# Designing a minibinder against RlpA

The target is the probable endolytic peptidoglycan transglycosylase RlpA from Candidatus Cloacimonadota.

Target sequence: MDSQHNSEPPERMVASYYGGRFHGRKTASGERFDKNALTCAHRSLPFDTILIVTNPKNGKSVTVRVNDRGPFTRGRDVDLSYAAAKEIDMLRAGVIPVDVVVVEPLTEMPSEITLEDTASDSSITIR

Starting binder: PSKVEKAHEKYREENADAFDKFMEAYKKTGDADKLIDEFMKEAKKSDIYKKLKSDSAKELLETFILKYLDELVKDILLQ

The predicted pose of the binder on its target:
């Protein structure tokens, strides 16, 4: 029931986004920043963590992958790529509160998967 | 924090004067793009930057400086 979704409740964060000067610059993950990719910066979440970011004013959401570190000043929590910020209609505002769901990698399968299945695929079918 | 994050914090602290001057100039002119370009040119001339052993380390420091300058500008706009 509660565990089958494996996502935590949304967390309110403060989002900003990268300016155009960053395109092509090396990120902390070693990847080059691509303003058209759906990526973000976070201070501590592991690289490749997936976030669902929702603008609460309009209800628009975007899914991004963490590939960089920052923001480094207090009062901001996540920097979105230009493309991601555009998808949730935040370009004009520049800095907004957002609701963020961290999509956790499953550390265990849905509740009906048994510990005896060490080599089986995800058996999440309910008959 | 990582060694890179600690190095970035140290850079920010050791160059607080330069960042303060950037903020003062931005408050007067409002031209962030010009001031960022000027800041980056001077940062690349610094002994700290020139002494970095790899192009990768130099690139990471540049990205950090740019992000921090961008954050300072946004702090003003939020107020």

All structures and binding outcomes here are computer predictions, not measurements.

## Helix 4 and the target's aromatic residues

Problem. Binder K67, in helix 4, hydrogen-bonds to target Y18, lies against F22 and F72, and forms a salt bridge with D79. Does the mutation K67E weaken predicted binding?

Solution. Yes, predicted binding is weaker, with no reliable pose. Reversing the charge probably turns attraction to target D79 into repulsion.

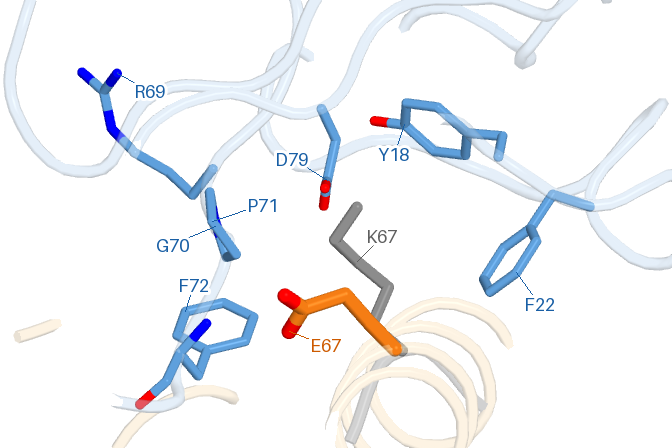
K67E, overlaid on the earlier pose near target Y18, F22, F72 and D79, with the old side chain gray, the new one orange and target residues blue. Here and below, any dashes link polar atoms that lie close in one sampled model; the discussion ignores those that don't recur across predictions.

Problem. E59W/K67L replaces that lysine and binder E59, which touches target K26 and pairs with R32. The claim is that this candidate binds better than the best design so far. Agree or disagree?

Solution. Disagree; it is predicted to bind far worse and finds no dependable pose. Neither new side chain can form a salt bridge, and either mutation could be responsible.

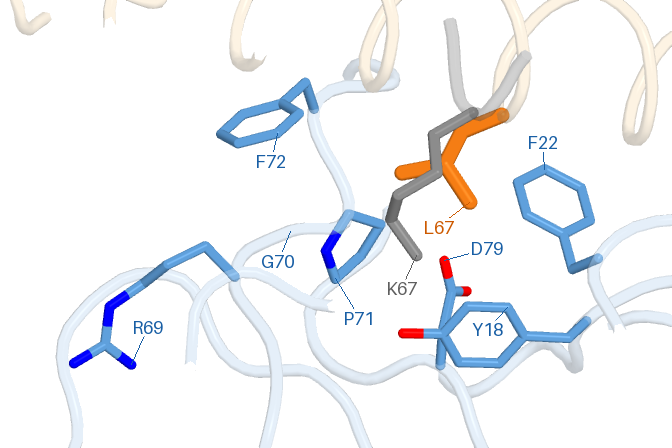
K67L near target Y18, F22, F72 and D79.

Problem. In helix 4, L60 leans on target K26, while E62 and D75 pair with target R25 and R76. What does L60Y/E62W/D75S do to the interaction?

Solution. It greatly loosens the predicted interaction, leaving the placement uncertain. Lost charge pairs or crowding by the new rings could explain this.

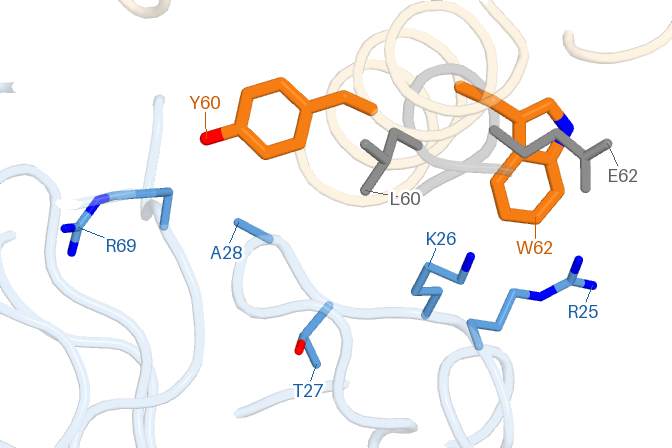
L60Y/E62W near target R25, K26, T27 and A28.

Problem. Binder E71 nestles against the target's P71–T73 loop, hydrogen-bonding to T73 and to backbone at F72, T73 and R76, despite the like charge of nearby D79. True or false: K67D/E71V, which also replaces the lysine, weakens binding?

Solution. True; predicted binding is far weaker, and no pose is convincing. Aspartate may repel target D79, and valine's side chain cannot hydrogen-bond to the loop.

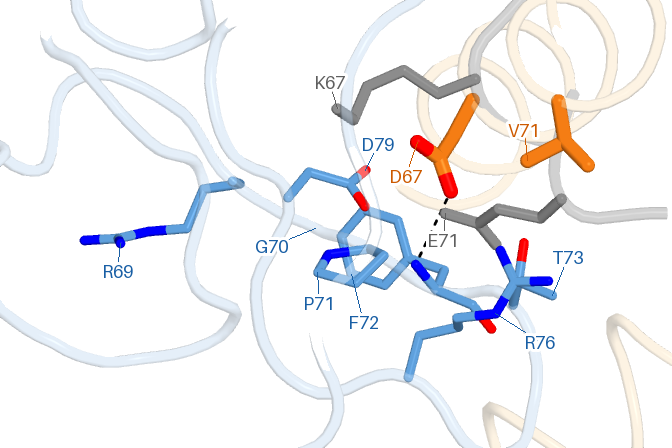
K67D/E71V near target P71, F72, T73 and D79.

## Across the binder's helices

Problem. Binder M23, in helix 1, has no lasting target contact. Is binding with M23R tighter, looser or the same?

Solution. Tighter, as modelled, so M23R is carried forward. The arginine also stays clear of the target, though binder E5 now nestles against target R69. Any benefit is probably indirect.

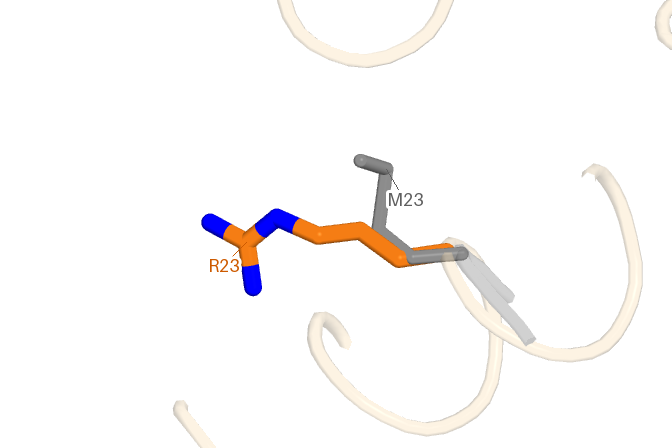
M23R, with no target residue near enough to draw.

Problem. Binder D33, in helix 2, pairs with target R21, while D70 and L78, in helix 4, touch target F22 and V95. Would D33Q/D70Y/L78M make a weaker binder?

Solution. Yes, a far weaker one by prediction, without a trustworthy pose. The lost charge or tyrosine's bulk may be responsible, but the effects cannot be separated.

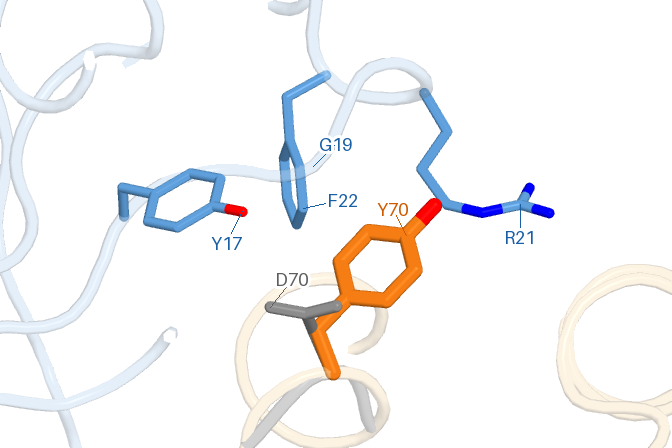
D70Y, overlaid on the earlier pose near target Y17, G19, R21 and F22.

Problem. Binder L66 rests against target F22 and R25. Would you agree that L66I binds better than the best design so far?

Solution. No, it is predicted to bind far worse. Isoleucine keeps those neighbors and adds target R21, which loses its salt bridge to binder D37. Branching closer to the backbone may fit this spot poorly.

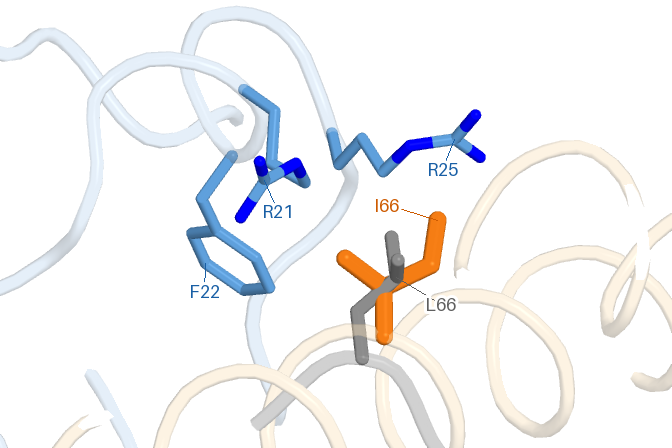
L66I beside target R21, F22 and R25.

Problem. K67I puts a hydrophobic residue in place of the lysine that meets target Y18, F22, F72 and D79. What happens to the interaction?

Solution. It loosens greatly in the model. The binder adopts a different pose, where isoleucine only grazes target Y17, G19, R76 and G94. As with the earlier replacements, the site appears to need lysine's reach and positive tip.

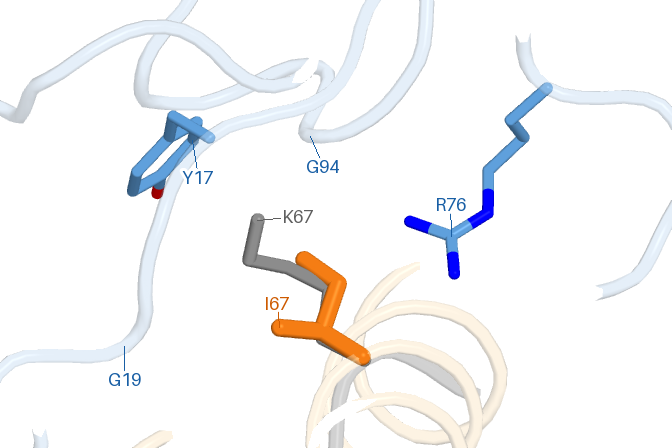
K67I near target Y17, G19, R76 and G94, with the old binder overlaid on the new pose.

Problem. Binder E5, in helix 1, pairs with target R69, and L78 touches target V95. True or false: E5G/L78G weakens binding?

Solution. True, and the predicted loss is large. Neither glycine holds a contact, and the pose shifts. Glycine may also destabilize the helices.

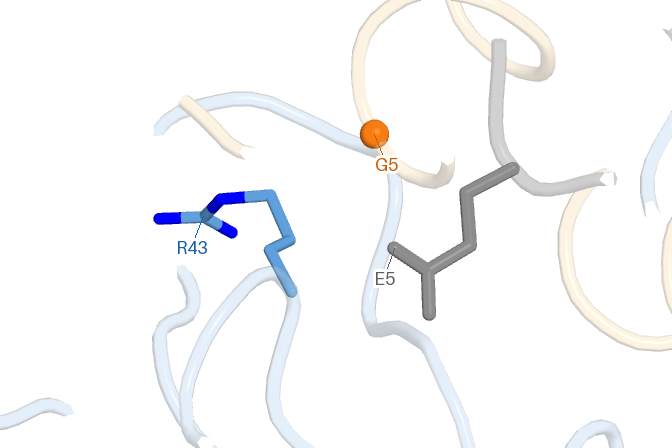
E5G near target R43, with the old binder overlaid on the new pose.

## The target's P71–T73 loop

Problem. Binder D37, in helix 2, pairs with target R21, and E71 grips the loop. Is D37E/E71Q tighter, looser or the same?

Solution. Far looser, by prediction. E37 makes no lasting contact, and Q71 gives up the backbone hydrogen bonds, touching target T73 and bonding to D79. Binder K67 trades target D79 for D68 and the R69 backbone. Weaker anchoring at both mutated sites is a plausible cause.

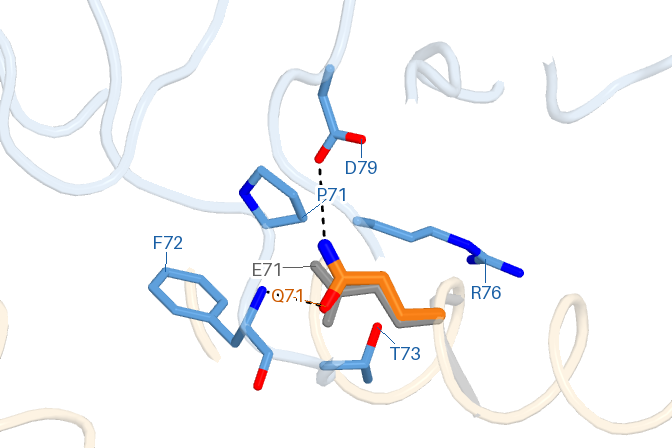
E71Q near target P71, F72, T73 and D79, with the old binder overlaid on the new pose.

Problem. Does E71Q alone, removing the charge from that loop-binding glutamate, make a weaker binder?

Solution. Yes, predicted binding is weaker, though less so than with D37E included. Q71 keeps hydrogen bonds to the target's F72 and T73 backbone and adds one to D79, but loses the link to R76. Backbone NH groups probably favor a charged acceptor, even with D79 nearby.

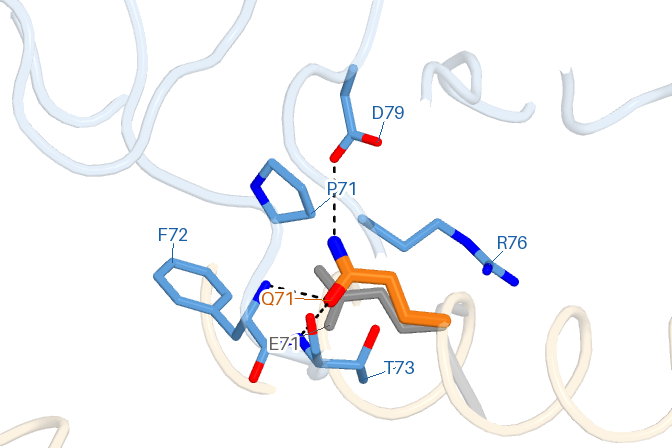
E71Q beside target P71, F72, T73, R76 and D79.

Problem. E71R puts a positive charge against the same loop, near target D79. The claim is that it beats the best design so far. Agree or disagree?

Solution. Disagree; predicted binding is far worse, with no settled pose. Arginine might attract D79, but it is bulkier and cannot replace glutamate as a hydrogen-bond acceptor.

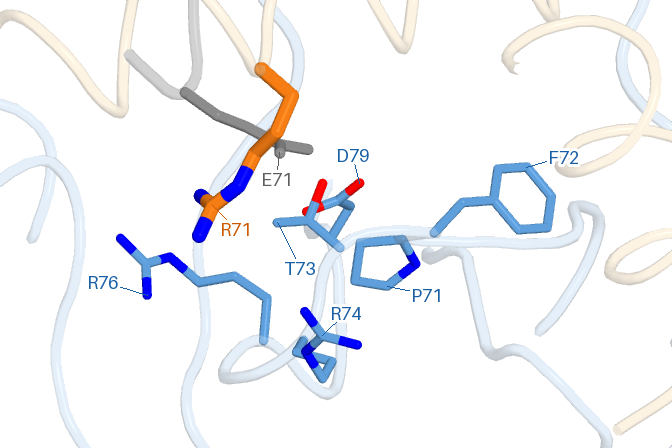
E71R near target P71, F72, T73 and D79.

## Helix 1 and the binder's ends

Problem. E5Q/L78E again changes the binder's partners for target R69 and V95. What does it do to the interaction?

Solution. Nothing notable; the predicted interaction holds, and the mutations are not kept. Q5 hydrogen-bonds to the target's R43 backbone, while E78 brushes R76 and V95. These outer positions seem to tolerate polar side chains better than glycines.

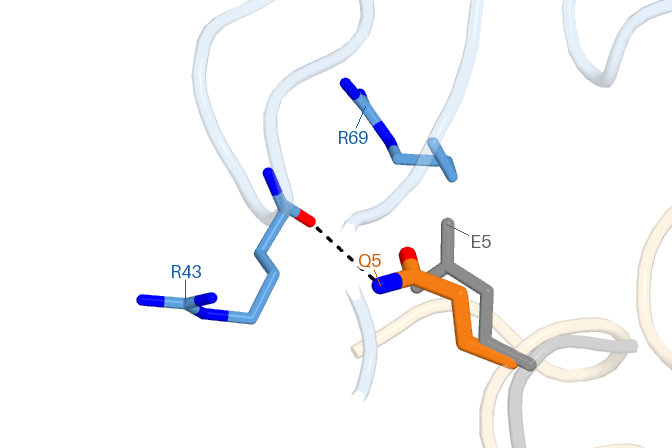
E5Q near target R43 and R69.

Problem. Binder P1, at the N-terminus, and R12 and D17, in helix 1, have no persistent target contacts. True or false: P1Q/R12M/D17E weakens binding?

Solution. False; predicted binding is far stronger, and this becomes the best design so far. M12 only skims target F72, but binder H8, L60 and T63 gain contact with target F72, T27 and F22, respectively. Binder I36 and D37 ease away from target R21. The binder may seat better, though no single mutation can be credited.

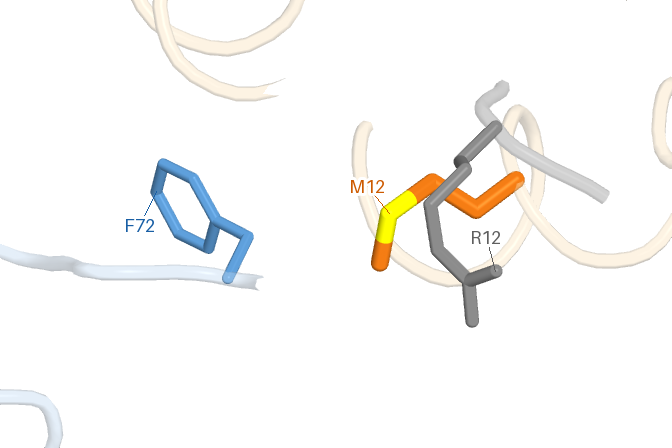
R12M near target F72.

## Helices 2 and 4 near the target's R21–K26 stretch

Problem. In helix 2, I36 just grazes target R21, and E42 makes no lasting contact. Is I36M/E42K tighter, looser or the same?

Solution. Far looser in the model. M36 reaches target R21 and K42 stays clear, but the pose shifts: binder E5 loses target R69, and L60 loses target T27. The charge reversal may disturb the binder itself, though it is not tested alone.

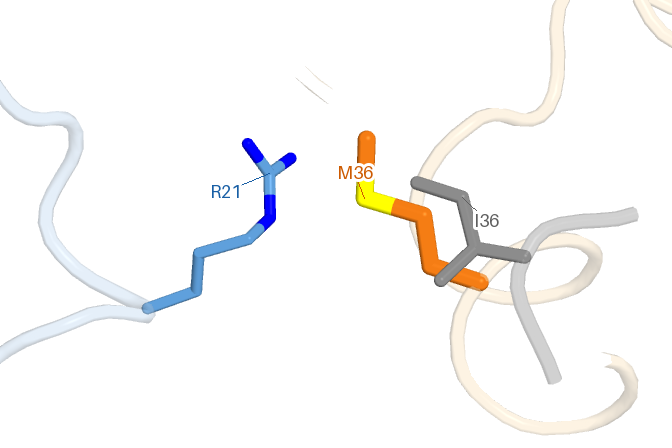
I36M beside target R21.

Problem. In helix 4, S56 hydrogen-bonds to target K26, and Y68 lies against target F72. Would S56G/Y68L make a weaker binder?

Solution. Yes, far weaker by prediction. G56 hardly reaches K26, and although L68 still meets F72, binder H8 and E5 lose target F72 and R69. The missing hydrogen bond or the smaller side chain at 68 could be the cause.

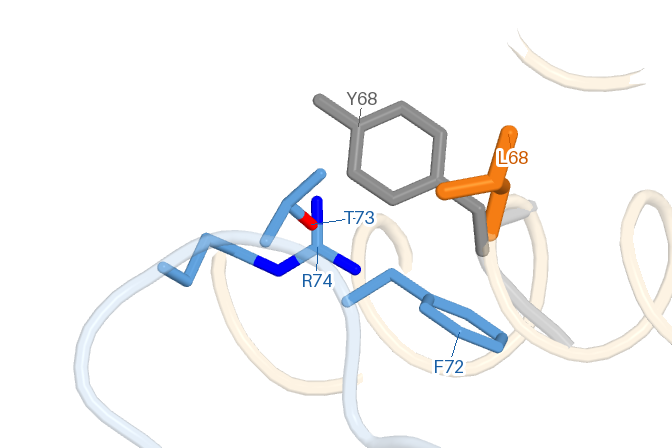
Y68L near target F72, T73 and R74.

Problem. Binder E5 pairs with target R69, I36 skims target R21, and D70 now pairs with R21 while touching F22. Would you agree that E5Y/I36Y/D70Q beats the best design so far?

Solution. No, its predicted binding is far worse. Y5 meets target F72, Y36 meets R21, and Q70 stays against F22 while bonding to the G19 backbone. These contacts apparently cannot repay the lost salt bridges, including that between binder K67 and target D68.

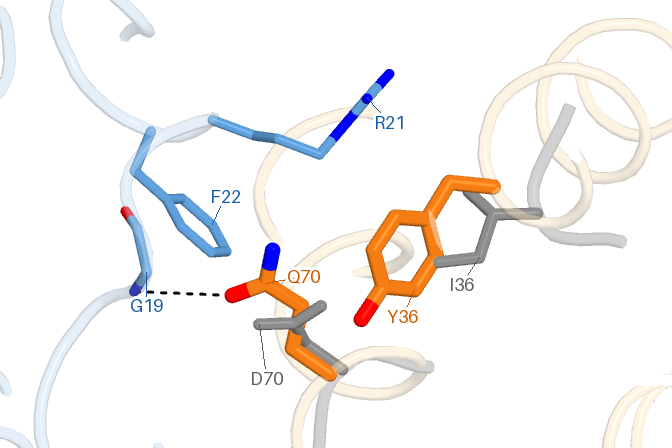
D70Q/I36Y near target G19, R21 and F22.

Problem. I36M/M40I changes the isoleucine that skims target R21 and a helix 2 methionine with no lasting target contact. What does it do to the interaction?

Solution. It tightens the predicted interaction, and both mutations are kept. M36 settles against target R21, while I40 stays off the interface. Since I36M also appears in a much poorer candidate, its companion mutation seems to matter, and the contacts alone do not explain the gain.

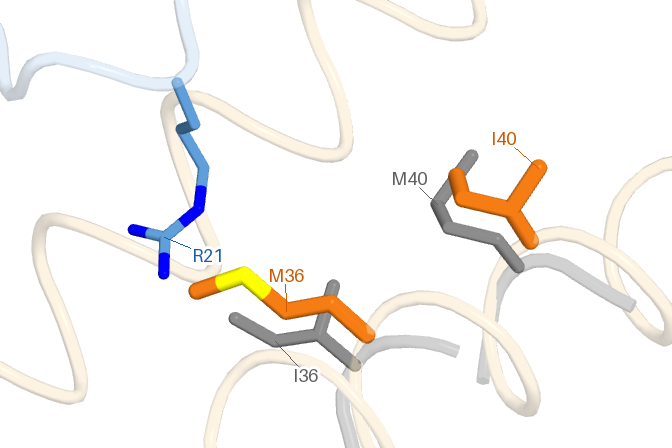
I36M/M40I near target R21.

## What the target wants from a binder

The best design overall carries P1Q/R12M/D17E/M23R/I36M/M40I and is predicted to bind far better than the starting binder, with a confidently modelled interface.

Final binder: QSKVEKAHEKYMEENAEAFDKFREAYKKTGDADKLMDEFIKEAKKSDIYKKLKSDSAKELLETFILKYLDELVKDILLQ

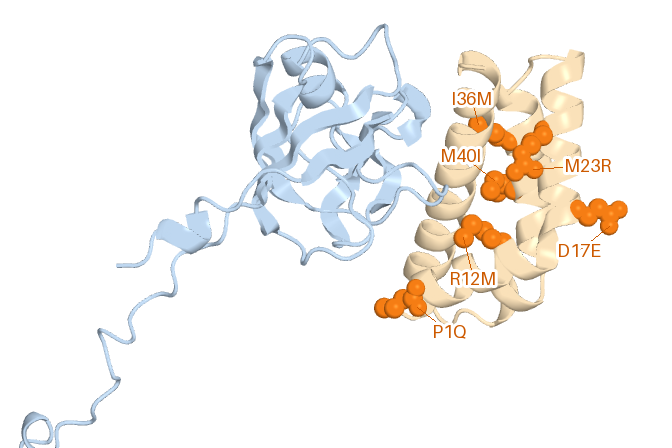
The final complex, with the target pale blue, the binder pale orange and side chains that differ from the start as orange spheres.

The predictions favor leaving the center of helix 4 intact. Position 67 wants lysine, stretched along target Y18, F22 and F72 with its charge near an aspartate. Position 71 wants glutamate, hydrogen-bonded to the target's P71–T73 loop, and position 66 prefers leucine to isoleucine against target F22 and R25.

Around this center, the favored design offers acidic binder residues to the target's arginines: D33 and D70 to R21, E59 to R32, D75 to R76 and E5 to R69. Binder H8, F64 and Y68 surround target F72, while S56 and L60 meet target K26. Support for these positions is less direct, since they change only in combination or not at all.

The predictions disfavor acidic or hydrophobic residues at 67, glutamine or arginine at 71, glycines at 5 and 78 together, and combinations that swap acidic residues for bulky rings. They reward changes at the rim and away from the interface that leave the central side chains in place.